The target is a gamma-glutamylcyclotransferase family protein from Sphingomonas.

Target sequence: MAAKSSRSNGSDLTDPPLRLFAYGTLRDPLVQQRLFGRDLAGKPDALTGYVLASILIGGAIYPILHPGGSGDRVAGTALAVTGNDLAAADAYEGDDYARIAVTLESGRGAFVYVAAGGRE

Starting nanobody, numbered sequentially along the chain: QVQLVESGGGLVQAGGSLRLSCAASGRTSSILGVGWFRQAPGKEREFVAAIYLRIGDTYYADSVKGRFTISRDNAKNTVYLQMNSLKPEDTAVYYCAAKDLGPGRTPRNPYIYWGQGTQVTVSS

This is the structural model for those sequences.
Amino acid sequence: MAAKSSRSNGSDLTDPPLRLFAYGTLRDPLVQQRLFGRDLAGKPDALTGYVLASILIGGAIYPILHPGGSGDRVAGTALAVTGNDLAAADAYEGDDYARIAVTLESGRGAFVYVAAGGRE
Amino acid sequence: QVQLVESGGGLVQAGGSLRLSCAASGRTSSILGVGWFRQAPGKEREFVAAIYLRIGDTYYADSVKGRFTISRDNAKNTVYLQMNSLKPEDTAVYYCAAKDLGPGRTPRNPYIYWGQGTQVTVSS
């Protein structure tokens, strides 16, 4: 059964079209509350073609995605987000990450943060 | 406002096991994760393992994968490092550290709180 009606009972004519695929700390409710002011709705999903690695940023360890092969797969959560949420997430992820558009394993379009390598 | 105390270090023969504990006290509700680091004399402190407490994700340095296991007991506010198949190269002072997202902290907070360390010595 659906979780809570209290968090999205605004307009029934418009679903949030934006998804953010989270595979790291953005899944933590404490981080979501700090960044977005609320817990975000999410569904399990996965991203193929990327490998999960780790990176030290400011002395702390975080997951990071690098391009991989067709057999590589990263599990995570497809979070329902707004444009304001994406702006907050951009500031949180910083310069080590770049946000790109992808199609998830489920067929959902989403944004994801991956290693900031050579741009384009 | 968070205090961390390591325990469980000692002298052990190569191939042996030790279990380190990191007990947290104070304002622990805003801790995001706990990491273990180690430092041998004359060397840089290096990452060993980390756990994010609510999401459960764990990370390991390549040198310890398959031998060390990080875990948590949230009821005791304690994180453990089970160290198996110990090698002389694992000899170091082991520190636990906490990432905290308390009031006024911004994204990408570093490990802010550090324990005093516990010595692990692995004899050949």
């Amino acid at each position: 059964m659906a979780a809570k009606s209290s968090r999205s009972n605004g307009s029934d004519l418009t679903d949030p079209p934006l998804r953010l695929f989270a595979y790291g700390t953005l899944r933590d409710p404490l981080v979501q509350q700090r960044l977005f002011g609320r817990d975000l709705a999410g569904k399990p999903d996965a991203l193929t073609g990327y490998v999960l690695a780790s990176i030290l940023i400011g002395g702390a360890i975080y997951p990071i995605l690098h391009p991989g092969g067709s057999g590589d797969r990263v599990a995570g959560t497809a979070l329902a987000v707004t444009g304001n949420d994406l702006a907050a997430a951009d500031a949180y992820e910083g310069d080590d990450y770049a946000r790109i558009a992808v199609t998830l394993e489920s067929g959902r379009g989403a944004f994801v943060y991956v290693a900031a390598g050579g741009r384009e | 406002q968070v205090q961390l105390v390591e325990s469980g270090g000692g002298l052990v023969q190569a191939g042996g096991s030790l279990r380190l504990s990191c007990a947290a006290s104070g304002r622990t509700s805003s801790i995001l994760g706990v990491g273990w680091f180690r430092q041998a004399p004359g060397k840089e402190r290096e990452f060993v393992a980390a756990i994010y407490l609510r999401i459960g994700d764990t990370y390991y340095a390549d040198s310890v994968k398959g031998r060390f296991t990080i875990s948590r007991d949230n009821a005791k506010n304690t994180v453990y490092l089970q160290m198996n198949s110990l090698k002389p190269e694992d000899t170091a002072v082991y520190y636990c550290a906490a990432k905290d997202l308390g009031p006024g902290r911004t994204p990408r907070n570093p490990y802010i709180y550090w324990g005093q360390g516990t010595q692990v010595t692995v004899s050949s």

Every structure and binding verdict here comes from computation, with no experimental measurement behind it.

Engineered into the starting design, G102->D + P107->I is predicted to loosen binding. In CDR3, G102 hydrogen-bonds through its backbone to target R34, and P107 rests against target L35 and Y92. The new aspartate only grazes R34, despite their opposite charges, and the isoleucine finds no lasting partner. Glycine and proline both have unusual backbone preferences, so the loop may depend on them for its shape. The starting design remains the current lead.

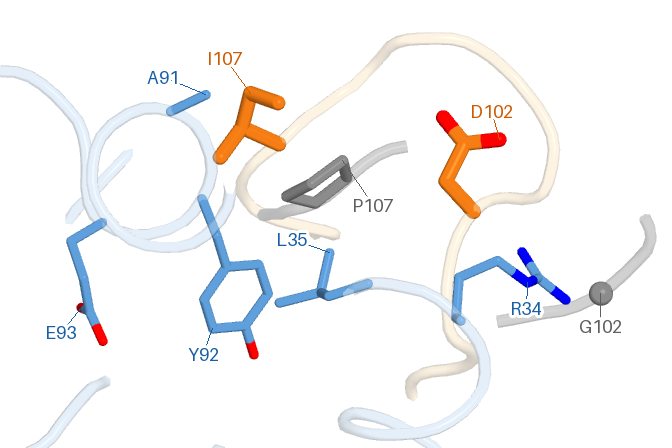
P107->I and G102->D near target R34, L35 and Y92, with old side chains gray, new ones orange and target residues blue. Here and below, any dashes link polar atoms that lie close in one sampled model; the discussion ignores those that don't recur across predictions.

Where D57->G + G102->Q is made, predicted affinity falls steeply. D57 in CDR2 forms a salt bridge with target R27, which glycine cannot supply. Q102 keeps the backbone hydrogen bond to target R34, so the missing bridge is the more obvious suspect. However, binder K99 and L101 also lose hydrogen bonds, and a few new CDR2 contacts do not compensate.

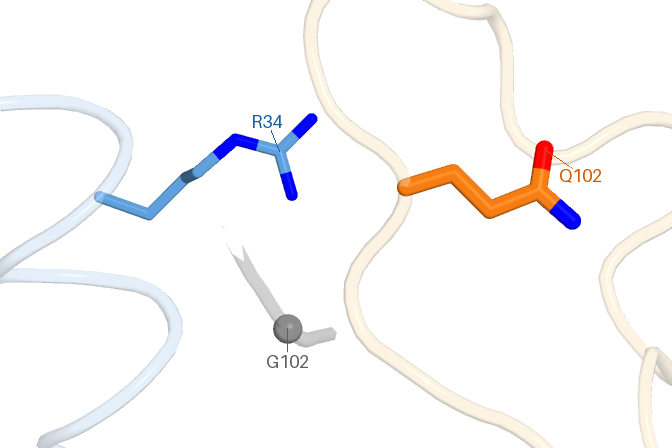
G102->Q beside target R34, with the old binder laid onto the new pose.

As a result of L32->I + Y111->R, modelled affinity decreases. L32 in CDR1 sits against target L30 and V31, a hydrophobic patch that isoleucine, branching closer to the backbone, hardly reaches. In CDR3, Y111 covers target G59 and A60, whereas arginine makes no stable contact. Binder R108 also loses its salt bridge to target E93 and its packing on target Y62 and Y97.

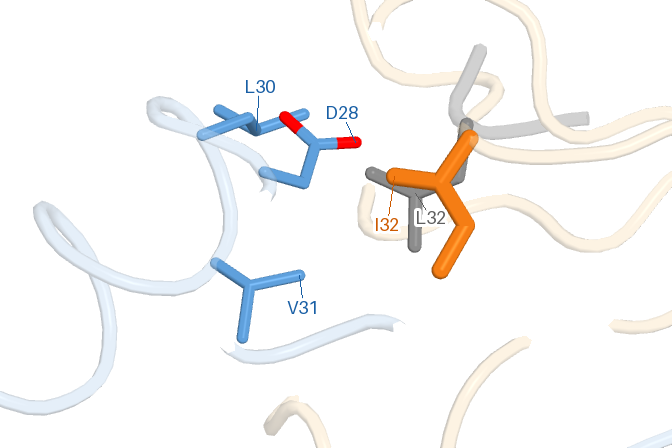
L32->I beside target D28, L30 and V31.

Computationally, the binder carrying Y52->H + P107->T binds far less well than the current lead. Y52 in CDR2 lies against target T25 and hydrogen-bonds to the backbone of target I61. The shorter histidine still meets T25 but bonds to target D28 instead. Threonine at 107 merely brushes target A91 and Y92, and binder K99 loses its hydrogen bond to target Y62. The new bond to D28 appears to be a poor trade for these losses.

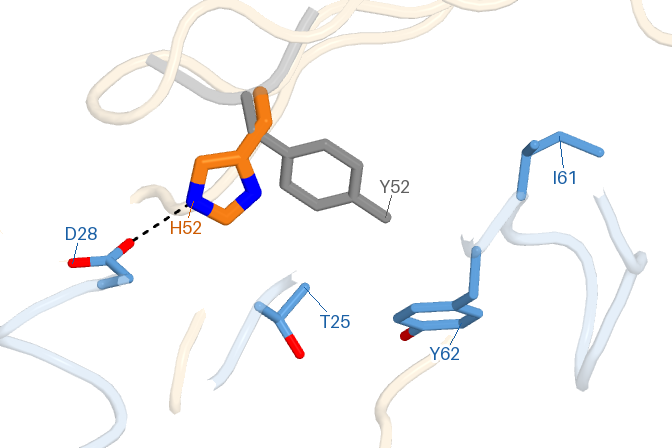
Y52->H among target T25, D28, I61 and Y62.

Introduced into the current lead, K99->Y + R108->I is predicted to loosen binding greatly. In CDR3, tyrosine exchanges the lysine's hydrogen bond to target Y62 for one to the target I61 backbone, and packs against target A60 and Y62. R108 lies along target I57, Y62 and Y97 and forms a salt bridge with target E93. Isoleucine, short and uncharged, keeps none of this. The pose shifts, and binder L32 and F47 lose their hydrophobic partners, which suggests that R108 helps hold this design in place.

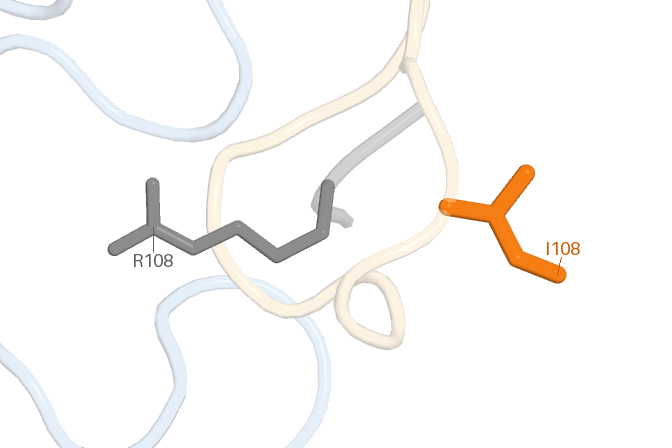
R108->I, with the old binder laid onto the new pose and no target residue near enough to draw.

Where R54->S + D100->L is made, expected affinity drops sharply, and the complex cannot be modelled with confidence. R54 in CDR2 forms a salt bridge with target D28 and leans on target L30, while D100 in CDR3 has no consistent target contact. Serine lacks arginine's charge and reach, but D100 could matter for loop shape, so the cause is uncertain.

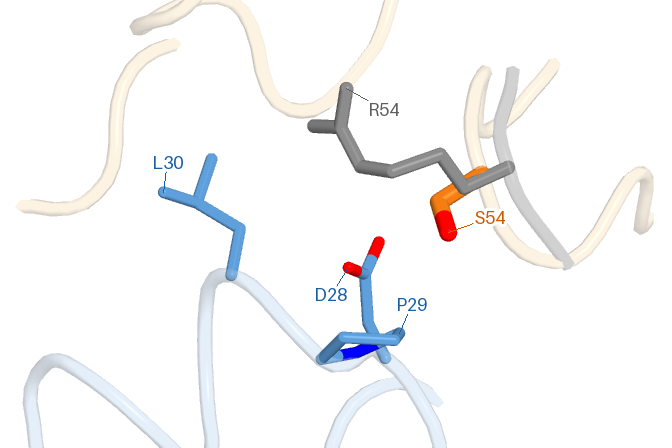
R54->S near target D28, P29 and L30.

As a result of Y52->L + L101->M, predicted affinity decreases. Leucine at 52 retains the contact with target T25 but has no hydroxyl to offer the target I61 backbone. In CDR3, methionine keeps L101's packing on target V31 and R34 and swaps target L30 for L35, but loses the backbone hydrogen bond to R34. Binder K99 also lets go of its bond to target Y62. Packing alone seems unable to make up for the missing hydrogen bonds.

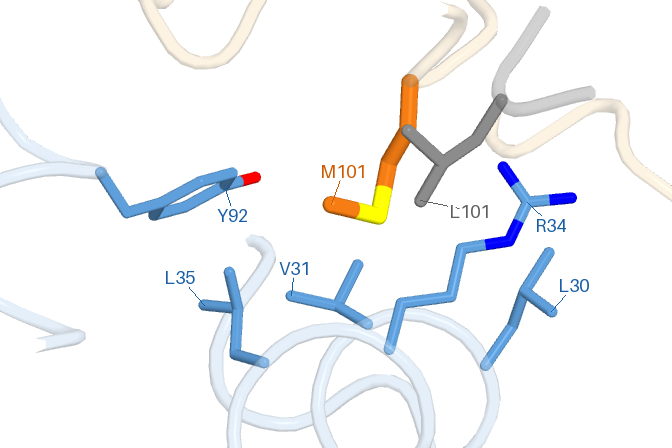
L101->M among target L30, V31, R34, L35 and Y92.

In the computed complex, the binder carrying S30->D + P107->K binds more favorably than the current lead. Position 30 in CDR1 only skims target L30 with either side chain. K107, however, reaches in among target I57, Y62, Y92, E93 and Y97. It forms a salt bridge with E93, a hydrogen bond to Y97, and backbone hydrogen bonds to Y62 and Y92.

Lysine suits such a site because its carbon chain can lie against aromatic rings while its charged tip meets the acid. It probably drives the gain, although the replacements are not tested separately, and it comes at the cost of several binder L101 contacts. This mutant becomes the current lead, and both replacements carry forward.

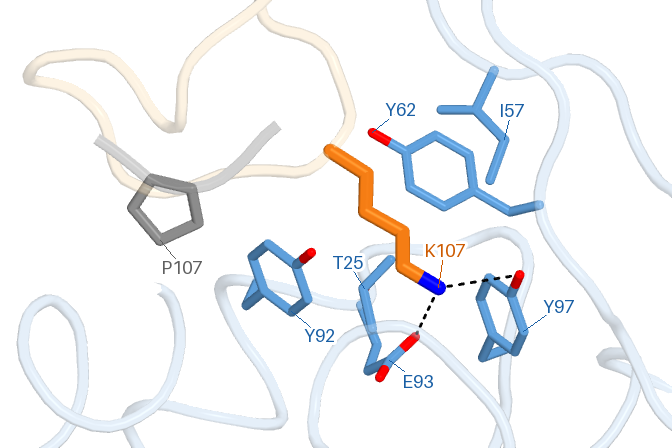
P107->K among target I57, Y62, Y92, E93 and Y97, with the old binder laid onto the new pose.

Built into the current lead, L32->Y + I55->W is predicted to weaken binding severely, leaving no reliable model of the complex. In this lead, L32 touches target D28, and I55 in CDR2 fits against target T25, R27 and D28. Two larger rings may overcrowd this stretch of the target, though without a trustworthy pose that is conjecture.

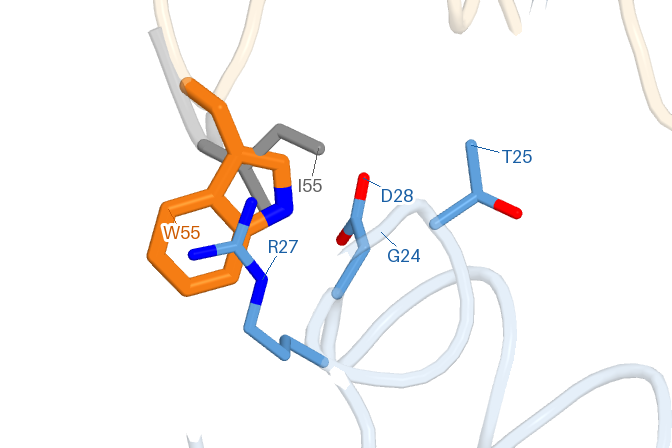
I55->W near target G24, T25, R27 and D28.

Where Y59->I + R105->G is made, modelled affinity slips. Y59 in CDR2 spans target I61, Y62 and P63, of which isoleucine reaches only I61. Binder Y52 also loses its bond to the target I61 backbone. In CDR3, R105 packs on target L35 and hydrogen-bonds to the backbone of target R34, but brings two positive charges close together. Glycine removes that repulsion, and binder D30 now forms a salt bridge with R34. The lost packing and hydrogen bonds apparently outweigh this benefit.

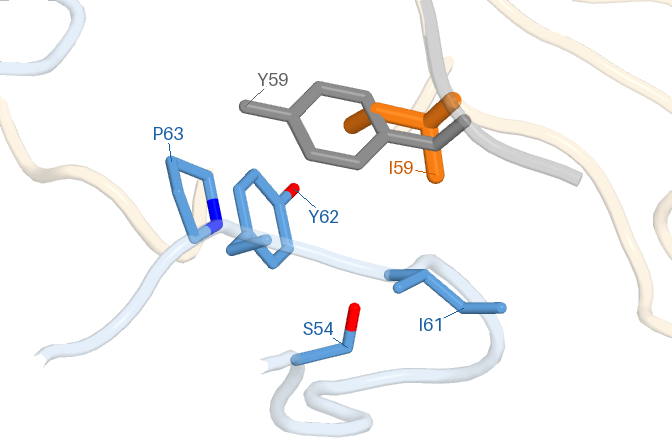
Y59->I beside target S54, I61, Y62 and P63.

As a result of K99->F + R105->F, predicted affinity increases. F99 stays against target A60 and gives up the lysine's hydrogen bond to target Y62. F105 packs on target R34 and L35, plausibly removing the charge repulsion while supplying the surface that glycine lacks. The salt bridge from binder D30 to target R34 appears again, and binder P110 and I112 settle against target G58 and G59, although K107 loses its backbone bond to target Y62. Neither phenylalanine can be credited alone. Both carry forward, and this mutant becomes the current lead.

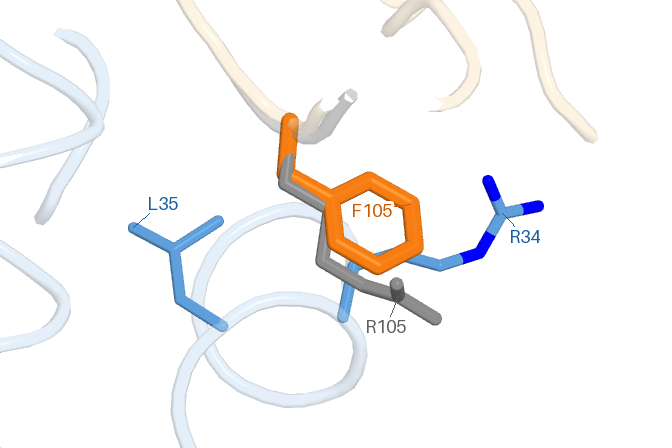
R105->F against target R34 and L35.

By computation, the binder carrying R54->S + K107->P binds much less favorably than the current lead. Serine makes only glancing contact with target D28 and P29. The restored proline touches target Y62 and Y92 but has none of the lysine's polar bonds. Salt bridges to target D28 and E93 thus vanish together, and new contacts from binder L101, G102 and F105 do not offset them.

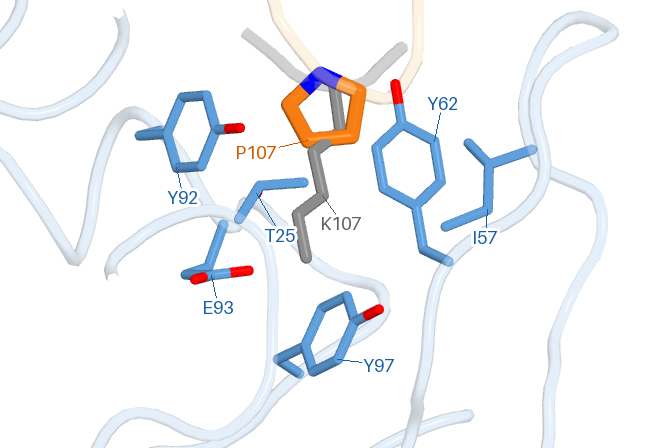
K107->P among target I57, Y62, Y92, E93 and Y97.

Engineered into the current lead, R54->S + F105->Y loosens predicted binding. Tyrosine packs on target R34 and L35 just as phenylalanine does, which points toward the lost salt bridge from position 54 to target D28, even though binder R108 gains one with target D96. The setback is smaller than in the previous mutant, consistent with K107 being valuable.

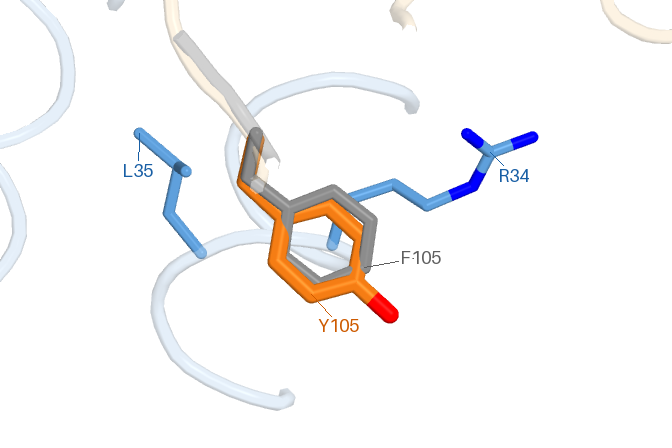
F105->Y against target R34 and L35.

Where D57->Q + Y59->L is made, computed affinity is roughly preserved. Glutamine gives up the salt bridge to target R27 but still hydrogen-bonds to it, adds a bond to the target Y23 backbone, and touches target P63. Leucine covers the same target residues as the tyrosine: S54, I61, Y62 and P63. This suggests that neither the charge at 57 nor the ring at 59 is essential if the contacts survive. With no clear gain, neither replacement is kept.

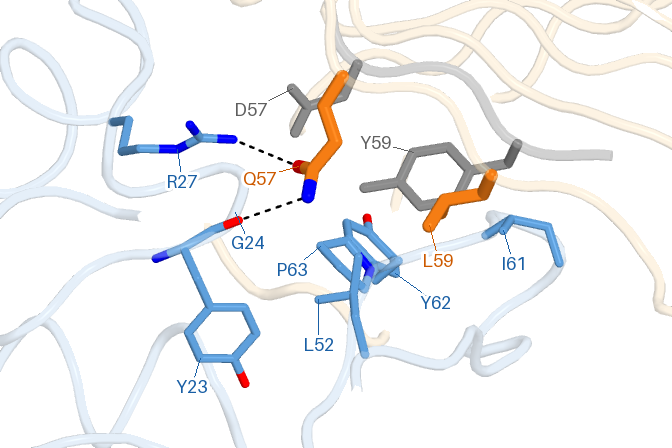
Y59->L and D57->Q near target Y23, R27, I61, Y62 and P63.

As a result of L32->G + Y59->W, expected affinity decreases sharply. Glycine has no side chain to cover target L30 and V31. Tryptophan keeps target P63 and reaches target L52, but leaves target S54, I61 and Y62. Two packing sites suffer at once, and position 59 seems to depend more on shape than on bulk.

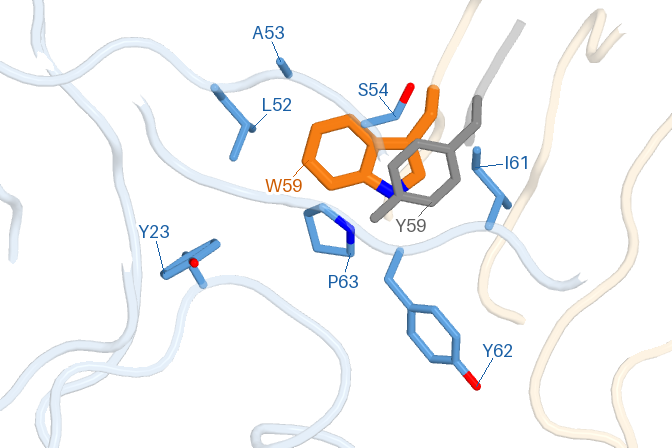
Y59->W near target L52, S54, I61, Y62 and P63.

Computationally, the binder carrying L32->D + Y52->Q compares very poorly with the current lead and yields no dependable pose. Aspartate would bring a negative charge to the nonpolar target L30 and V31, near the acidic target D28. Glutamine lacks the ring that meets target T25 and may fall short of the target I61 backbone. Either could be responsible.

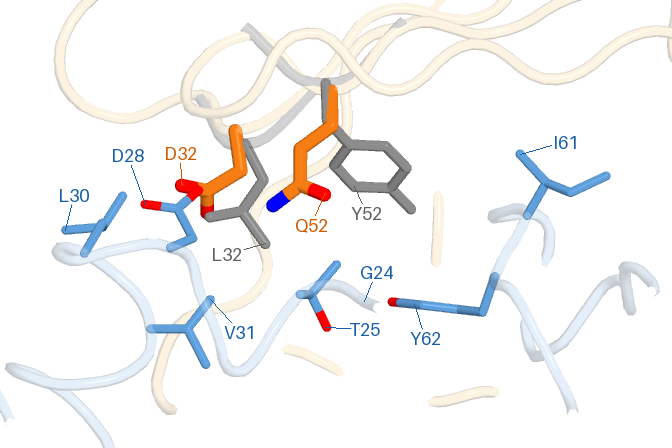
Y52->Q and L32->D near target T25, D28, L30, V31 and I61, with the mutant laid onto the earlier design's pose.

Placed in the current lead, Y52->D + K107->N is predicted to loosen binding drastically, and again the binder's position is uncertain. Both new side chains are shorter than the old ones. Aspartate is unlikely to reproduce the tyrosine's contacts with target T25 and I61, and neutral asparagine cannot form a salt bridge with target E93.

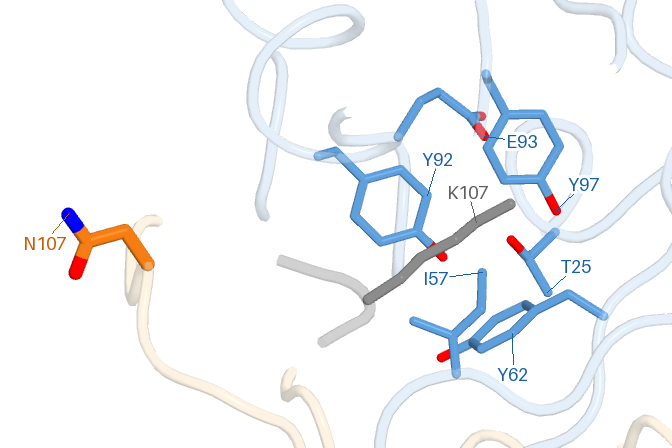
K107->N near target Y62, Y92, E93 and Y97, with the mutant laid onto the earlier design's pose.

Where I55->Y + K107->M is made, predicted affinity plunges. Tyrosine packs on target R27 and bonds to its backbone, but loses target T25 and D28. Methionine touches the same target residues as lysine, yet lacks the salt bridge to E93 and the hydrogen bonds to Y92 and Y97. Filling this site with a nonpolar chain therefore looks insufficient, although the change at 55 may share the blame.

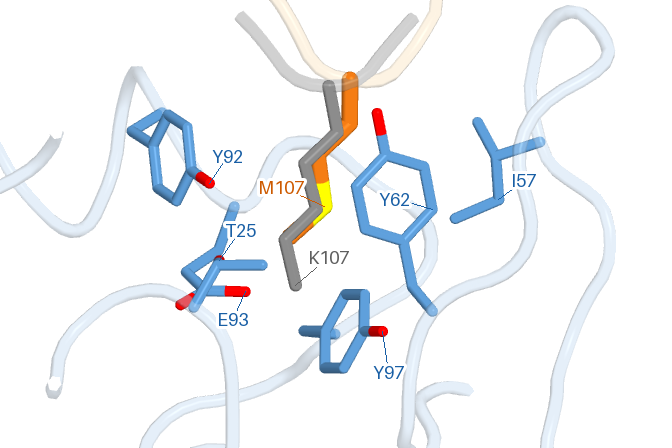
K107->M among target I57, Y62, Y92, E93 and Y97.

The best design overall carries S30->D + K99->F + R105->F + P107->K. It is predicted to bind far better than the starting nanobody, with a confidently modelled interface.

Final sequence: QVQLVESGGGLVQAGGSLRLSCAASGRTSDILGVGWFRQAPGKEREFVAAIYLRIGDTYYADSVKGRFTISRDNAKNTVYLQMNSLKPEDTAVYYCAAFDLGPGFTKRNPYIYWGQGTQVTVSS

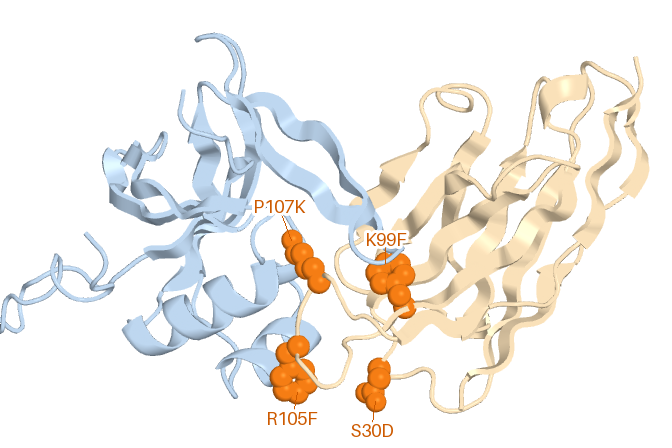
The final complex, with the target pale blue, the binder pale orange and the side chains that differ from the start as orange spheres.

In CDR3, the predictions favor a long, positively charged side chain at binder position 107, where lysine meets target E93 among the surrounding tyrosines. They favor an uncharged ring at 105 against target R34 and L35, with binder D30 pairing with R34. Phenylalanine at 99, on target A60, accompanies that gain.

In CDR1 and CDR2, they favor leucine at 32 for target L30 and V31, tyrosine at 52 for target T25 and the I61 backbone, arginine at 54 for target D28, and a compact isoleucine at 55. Position 57 appears to need a polar partner for target R27, either aspartate or glutamine, while tyrosine or leucine at 59 can cover target I61 through P63. Since the replacements all come in pairs, each preference is an inference. The predictions argue against a positive charge beside target R34, bulky rings at 32 or 55, tryptophan at 59, shorter side chains at 52 or 54, and leaving target E93 without a charged partner.